A loop tyrosine, flanked by two glutamates, stands out in this site on a conjugal transfer protein from Pseudomonas. The binder, a nanobody, rests its CDR3 against that tyrosine while its CDR2 lies across the neighbouring strands. Every structure here is predicted, and every binding outcome is computed from those structures, not measured.

Target sequence: MKKFFASTIKFYEEDEVLVIALGDDPVAPSNFMIITRLDDEDNATVNDGIGFQTDQAEYEMHDAIEKVILRPDSLEVVVKSEFGGFFGGLSILAEIPQESHDSSGKVCILKDALQNIFSGAQVELVV

Starting binder: QVQLVESGGGMVQPGGSLRLSCAASGFTFRKHSMSWVRRAPGKGPEWVSTISRFGFGASYADSVKGRFTISRDNAKNTLYLQMNSLKPEDTALYYCATIRRTSKSELTHWGQGTQVTVSS

The predicted pose of the binder on its target:
């Protein structure tokens, strides 16, 4: 399991791409995870539109997420077993700062963003 | 229709610096993560670095961490690689690439490459 401290959490949409990004720095994170969604006619399934990228991955891999677990103090992404080597492990955990200025509000926004990004997807979301 | 055109290569002494550029066209550049891949003489392709589609996150091969910096300018459809503290083992043909894998397809495009030669 890879763990990092998510001092930066970003949510945005650009060019119809939904983005949730967590990193250990606002500009140049050494550790990060990025979940994206783009509904595209070239997608065979809803899951094909869901991308996942980390600092360990050589590129954004689509349809790679098995399960996402949101806790008050962490976000954990579990990748499908065939991608464990690609991501350097089956589980990536971002620790959410508890003493940040609006930590409970950020978790609520993150919950809503996750529910939106995985809408209609075959991904187990535990929130 | 996808075109990737690399430039900025050349000869440089060990310890020197180069900045590579890659001009992209024929696709919506900002929607794709972008990579640099290199091929040394007599060797297969080696991944160098990747930057996320909106520039937040970048990843690097261990051999270049701390020396190379990937960046992108989505307004200009251009990818960059700043290479500092160059070593003879960095000598290679450097390709700009976009790689997308889905359950439906794998899409991989390279440019022609730009030569970087590090020698005294």
């Amino acid at each position: 399991m890879k763990k990092f401290f998510a001092s930066t959490i970003k949510f945005y949409e650009e060019d119809e791409v939904l983005v949730i990004a967590l990193g250990d720095d606002p500009v140049a994170p050494s550790n990060f995870m990025i979940i994206t969604r783009l509904d595209d006619e070239d997608n065979a399934t809803v899951n094909d539109g869901i991308g996942f990228q980390t600092d360990q991955a050589e590129y954004e891999m689509h349809d790679a997420i098995e399960k996402v677990i949101l806790r008050p103090d962490s976000l954990e992404v579990v990748v499908k077993s065939e991608f464990g080597g690609f991501f350097g492990g089956l589980s990536i955990l971002a620790e959410i700062p508890q003493e940040s200025h609006d930590s409970s509000g950020k978790v609520c926004i993150l919950k809503d963003a996750l529910q939106n990004i995985f809408s209609g997807a075959q991904v187990e979301l535990v929130v | 229709q996808v075109q990737l055109v690399e430039s900025g290569g050349g000869m440089v002494q060990p310890g020197g610096s180069l900045r590579l550029s890659c001009a992209a066209s024929g696709f919506t550049f900002r929607k794709h993560s972008m990579s640099w891949v290199r091929r040394a003489p007599g060797k297969g392709p080696e991944w160098v670095s990747t930057i996320s589609r909106f520039g937040f996150g970048a990843s690097y091969a261990d051999s270049v961490k701390g020396r190379f910096t990937i960046s992108r300018d989505n307004a200009k459809n251009t990818l960059y690689l700043q290479m500092n503290s160059l070593k003879p083992e960095d000598t290679a043909l450097y390709y700009c690439a976009t790689i997308r894998r889905t359950s439906k397809s794998e899409l991989t495009h390279w440019g022609q490459g730009t030569q970087v030669t590090v020698s005294s």

Numbering runs sequentially along each chain, not by an antibody scheme. Each variant mutates the baseline, the best binder so far, and is compared with it.

## Variant 1: p.Lys31Arg

The binder's Lys31, in CDR1, rests against target Asp15. The mutation p.Lys31Arg is predicted to strengthen binding to the target.

Arg31 keeps that contact, hydrogen-bonds to the Asp15 backbone and forms salt bridges with target Asp15 and Glu16. Its broad guanidinium group probably engages this acidic loop more fully than lysine's amine. This variant becomes the baseline.

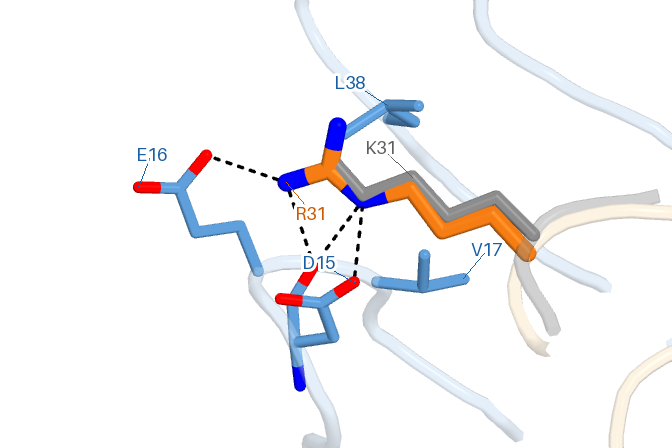
The p.Lys31Arg site, with the old side chain in gray, the new in orange, and target Asp15, Glu16, Val17 and Leu38 in blue. The close-ups each come from a single predicted structure, whose polar contacts are dashed; some don't hold up in repeat predictions, and the text doesn't count them.

## Variant 2: p.Thr102Gly

In CDR3, Thr102 lies against target His62. The predicted effect of p.Thr102Gly on binding is strongly negative.

No reliable bound arrangement emerges, so new contacts cannot be read. Glycine removes the side chain and frees the backbone, which may unsettle the loop. Thr102 stays.

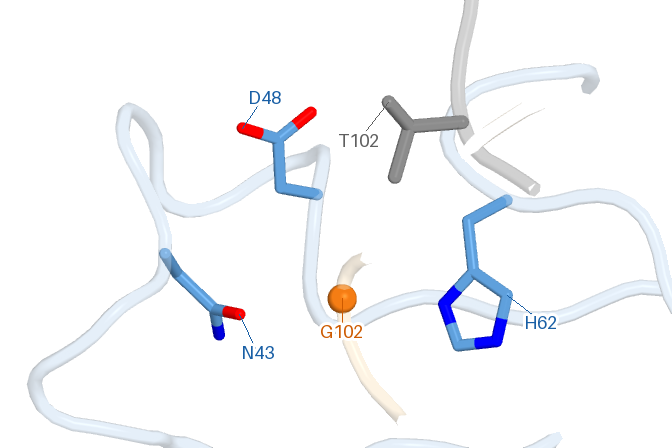
The p.Thr102Gly variant laid onto the baseline pose, with target Asn43, Asp48 and His62.

## Variant 3: p.Arg31His

The baseline's Arg31 pairs with target Asp15 and Glu16. Where p.Arg31His is made, the binder's modelled affinity slips.

His31 retains the hydrogen bond to the Asp15 backbone and touches target Val17 and Leu38, but the salt bridges disappear. A shorter, mostly neutral side chain seems to suit the acidic loop less well. Arg31 is retained.

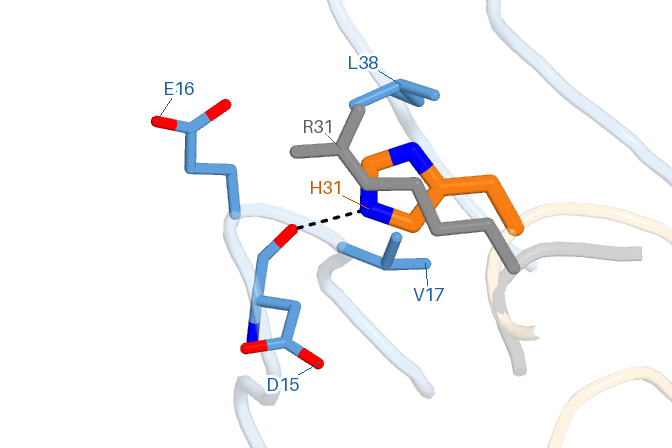
The p.Arg31His site beside target Asp15, Glu16, Val17 and Leu38.

## Variant 4: p.Arg53Thr/p.Ser59Tyr

In CDR2, Arg53 touches target Val17, hydrogen-bonds to Thr36 and forms a salt bridge with Glu60. Binder Ser59 meets target Asp55 and hydrogen-bonds to the Ala57 backbone. The computed interaction between the target and the p.Arg53Thr/p.Ser59Tyr variant suffers greatly.

The binder cannot be placed with confidence. Threonine may leave a gap, or tyrosine may crowd the target loop, but the two effects cannot be separated. Neither mutation is kept.

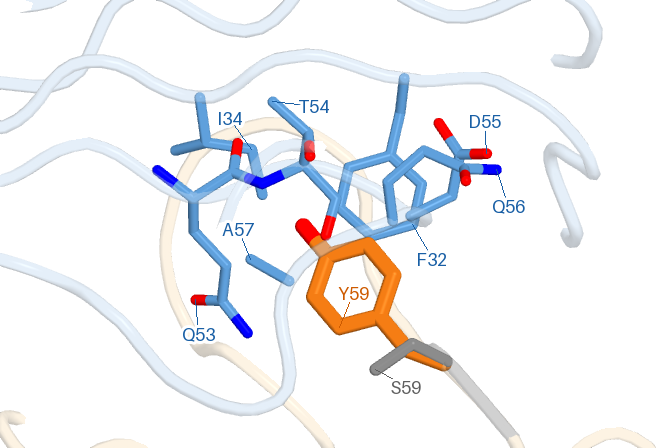
The p.Ser59Tyr site, with the variant laid onto the baseline pose, near target Phe32, Ile34 and Gln53 through Ala57.

## Variant 5: p.Ser105Pro

Ser105, in CDR3, has no lasting contact with the target. The mutation p.Ser105Pro is predicted to weaken binding sharply.

The complex becomes uncertain, and contacts do not explain why. Proline restricts the backbone and lacks an amide hydrogen, so it may distort the adjacent stretch of CDR3 that does meet the target. The baseline stands.

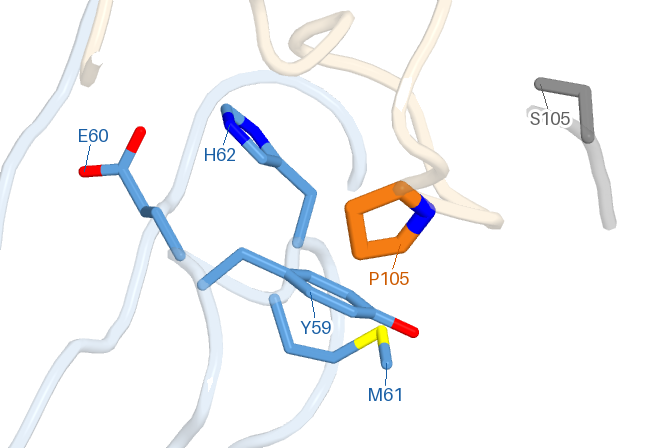
The p.Ser105Pro variant laid onto the baseline pose, with target Tyr59, Glu60, Met61 and His62.

## Variant 6: p.Ser52Asn

Ser52, in CDR2, only grazes target Ile34 and Gln53. The effect of p.Ser52Asn on modelled binding is heavily negative.

No dependable pose results. Serine may occupy a tight space against the target's strands, where an amide is too large. Ser52 remains.

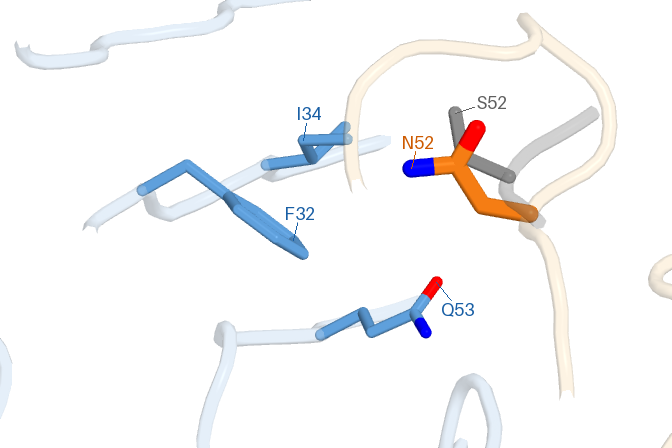
The p.Ser52Asn site with target Phe32, Ile34 and Gln53.

## Variant 7: p.Ser52Met

The same serine, lightly touching target Ile34 and Gln53, now becomes a flexible, nonpolar methionine. With p.Ser52Met, predicted affinity falls steeply.

Again the binder finds no convincing placement. Since polar and nonpolar replacements fare alike, size looks a likelier cause than polarity. The mutation is dropped.

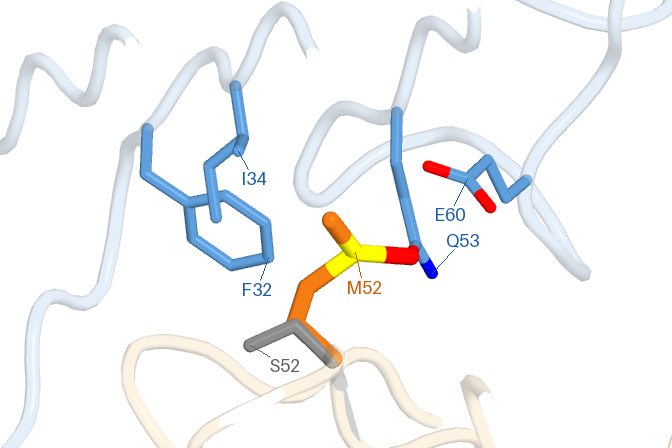
The p.Ser52Met site with target Phe32, Ile34, Gln53 and Glu60.

## Variant 8: p.Phe54Lys

Phe54, in CDR2, covers target Tyr12, Glu14, Val17 and Val19. The predicted interaction between the target and the p.Phe54Lys variant is essentially unaffected.

Lys54 gives up the tyrosine and valines but lies along Glu14 and forms a salt bridge with it. The charge pairing plausibly offsets the lost hydrophobic contact. The baseline keeps Phe54.

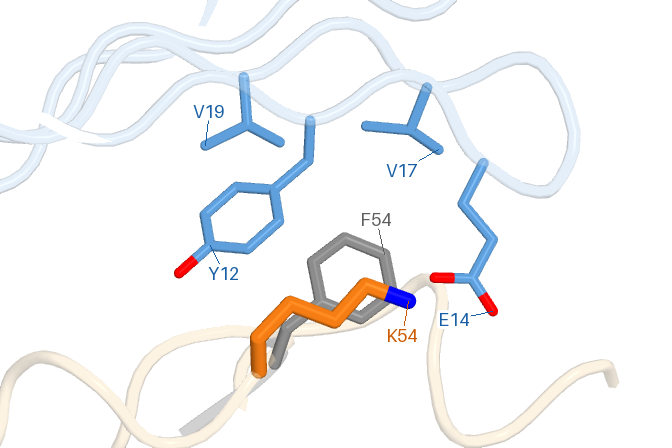
The p.Phe54Lys site against target Tyr12, Glu14, Val17 and Val19.

## Variant 9: p.Arg53Ile

Binder Arg53 leans on target Val17 and Thr36, with a hydrogen bond to Thr36 and a salt bridge to Glu60. The mutation p.Arg53Ile strengthens computed binding to the target.

Ile53 forgoes those polar links and settles against target Val19 and Thr36. Elsewhere, binder Arg31 reaches target Leu38 and binder Phe56 reaches target Phe32, while binder Phe54 leaves target Val17. A compact hydrophobic side chain may suit this strand surface by avoiding the cost of stripping water from arginine. This is the new baseline.

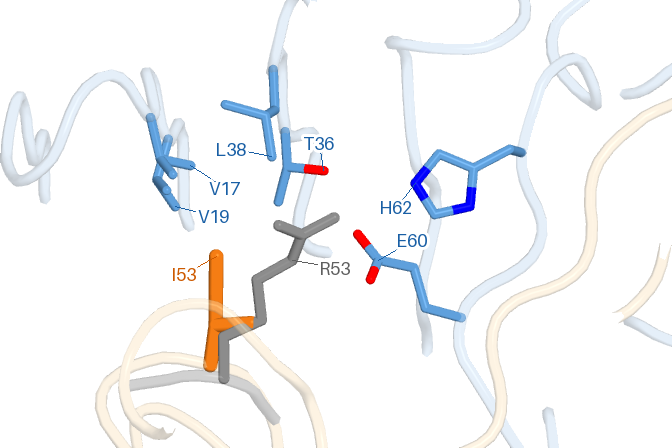
The p.Arg53Ile site among target Val17, Val19, Thr36, Leu38, Glu60 and His62.

## Variant 10: p.Ser52Asn

Ser52, which skims target Ile34 and Gln53, is mutated again, now beside binder Ile53. The expected effect of p.Ser52Asn on binding is strongly negative.

This time a pose is available: Asn52 presses on target Ile34, while binder Ile53 loses target Val19 and binder Phe56 loses target Phe32. The larger residue may be nudging CDR2 out of position. Serine is kept.

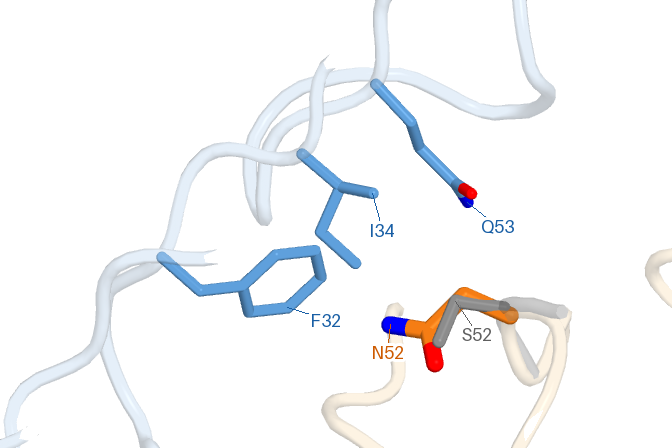
The p.Ser52Asn site facing target Phe32, Ile34 and Gln53.

## Variant 11: p.Ala58Lys/p.Thr108Ser

Ala58, in CDR2, just brushes target Phe32, and Thr108, in CDR3, makes no consistent target contact. Where p.Ala58Lys/p.Thr108Ser is made, the binder's predicted affinity climbs.

Lys58 still only brushes Phe32, and Ser108 gains no steady partner. Binder Ile53, Phe54 and Phe56 lose contact with target Val19, Glu14 and Phe32, respectively, so contacts do not explain the gain. Extra positive charge may complement this acidic target, but neither mutation can be credited alone. Both enter the baseline.

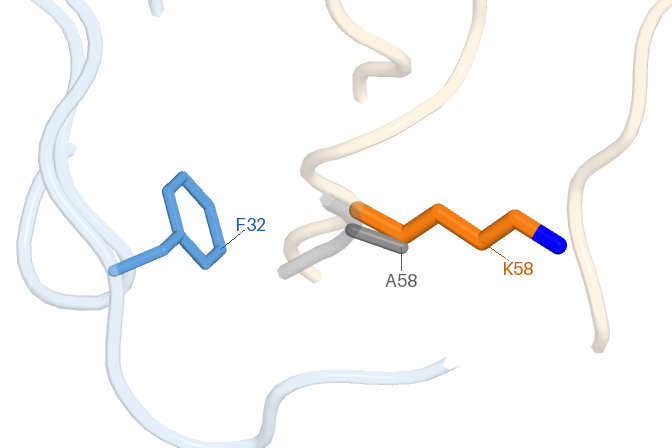
The p.Ala58Lys site beside target Phe32.

## Variant 12: p.Ser52Asn

In the updated baseline, Ser52 still sits at the edge of contact with target Ile34 and Gln53. The modelled interaction between the target and the p.Ser52Asn variant suffers severely.

No trustworthy complex emerges. The same result on different baselines suggests a local constraint, probably a lack of room. Ser52 stays.

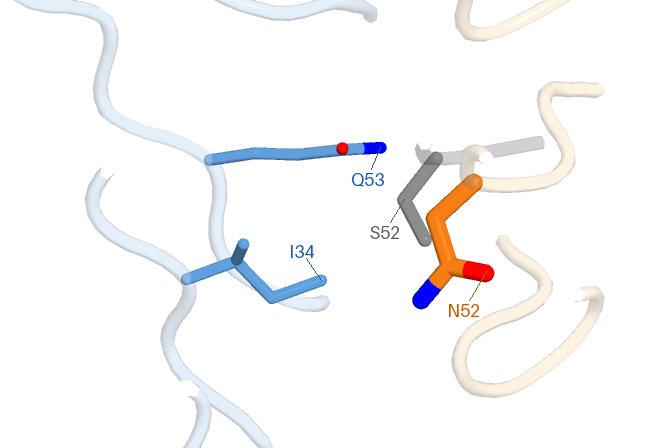
The p.Ser52Asn site with target Ile34 and Gln53.

## Variant 13: p.Thr50Leu

Thr50, in CDR2, hydrogen-bonds to the backbone of target Glu58 and rests against target Tyr59. The mutation p.Thr50Leu is predicted to weaken binding greatly.

The binder's placement is left unresolved. Leucine has no hydroxyl for that hydrogen bond, and its bulk may hold the target loop away. The baseline is unchanged.

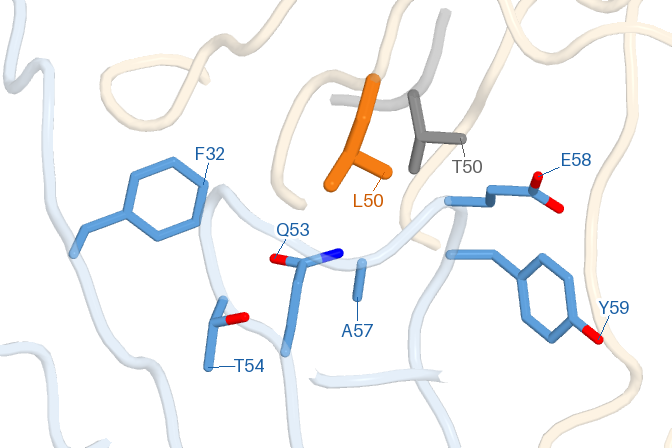
The p.Thr50Leu site among target Phe32, Gln53, Thr54, Ala57, Glu58 and Tyr59.

## Variant 14: p.Lys58Asn

Binder Lys58 makes only glancing contact with target Phe32. The computed effect of p.Lys58Asn on binding is negative.

Asn58 is just as peripheral. Binder Arg30 gains a salt bridge to target Glu14, and binder Phe54 and Phe56 regain target Glu14 and Phe32, so contacts again fail to explain the result. Loss of longer-range attraction would fit both alanine and asparagine here, though that remains an inference. Lys58 is retained.

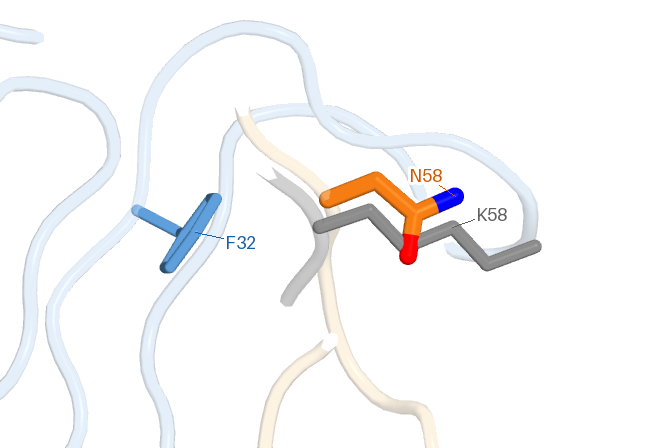
The p.Lys58Asn site beside target Phe32.

## Variant 15: p.Ser33Arg/p.Phe54Trp

Ser33, in CDR1, scarcely reaches target Gln53 and Glu60, while binder Phe54 lies on target Tyr12 and Val19. The predicted interaction between the target and the p.Ser33Arg/p.Phe54Trp variant suffers badly.

The pose is too uncertain to yield contacts. Both mutations add bulk, and either could crowd the interface. Neither is carried forward.

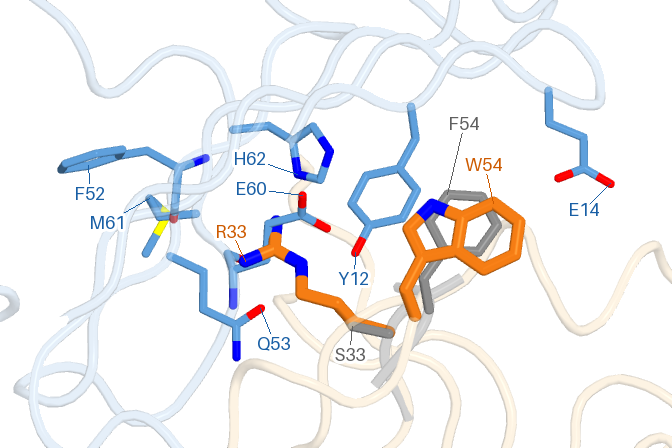
The p.Ser33Arg/p.Phe54Trp variant laid onto the baseline pose, with target residues including Tyr12, Glu14, Gln53 and Glu60.

## The resulting design

The best design is variant 11, carrying p.Lys31Arg/p.Arg53Ile/p.Ala58Lys/p.Thr108Ser relative to the start. Its predicted binding is far better than the starting binder's, with moderate confidence in the modelled interface.

Final binder: QVQLVESGGGMVQPGGSLRLSCAASGFTFRRHSMSWVRRAPGKGPEWVSTISIFGFGKSYADSVKGRFTISRDNAKNTLYLQMNSLKPEDTALYYCATIRRTSKSELSHWGQGTQVTVSS

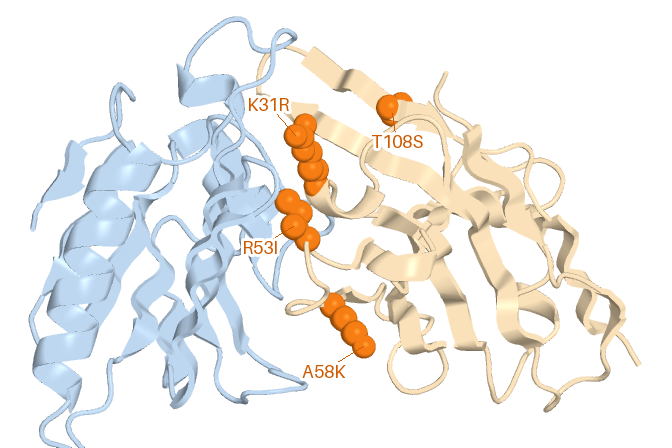
The final complex, with the target in pale blue, the binder in pale orange and side chains that differ from the start as orange spheres.

## What this target wants

In CDR1, the predictions favor arginine at binder position 31, which joins Arg30 at the target's acidic Asp15–Glu16 loop. Over the target's strands they favor a compact hydrophobic isoleucine at binder position 53, while position 54 accepts phenylalanine for packing or lysine for charge pairing. Binder Phe56, never varied, spreads across a patch including target Ala21, Pro29 and Ile34. At binder position 58, lysine is favored over asparagine, possibly for its charge.

The target loop from Glu58 to His62 is held by backbone hydrogen bonds and close packing, supplied by binder Trp47, Thr50 and Ile99 through Thr102. Here the predictions favor keeping the small, hydroxyl-bearing threonines at positions 50 and 102.

The binder changes they argue against are enlarging Ser52, leucine at 50, histidine at 31, glycine at 102 and proline at 105, along with the pairs p.Arg53Thr/p.Ser59Tyr and p.Ser33Arg/p.Phe54Trp. Ser52 and Ser105 make little or no contact with the target, yet the predictions favor keeping both, probably because they let their loops fit.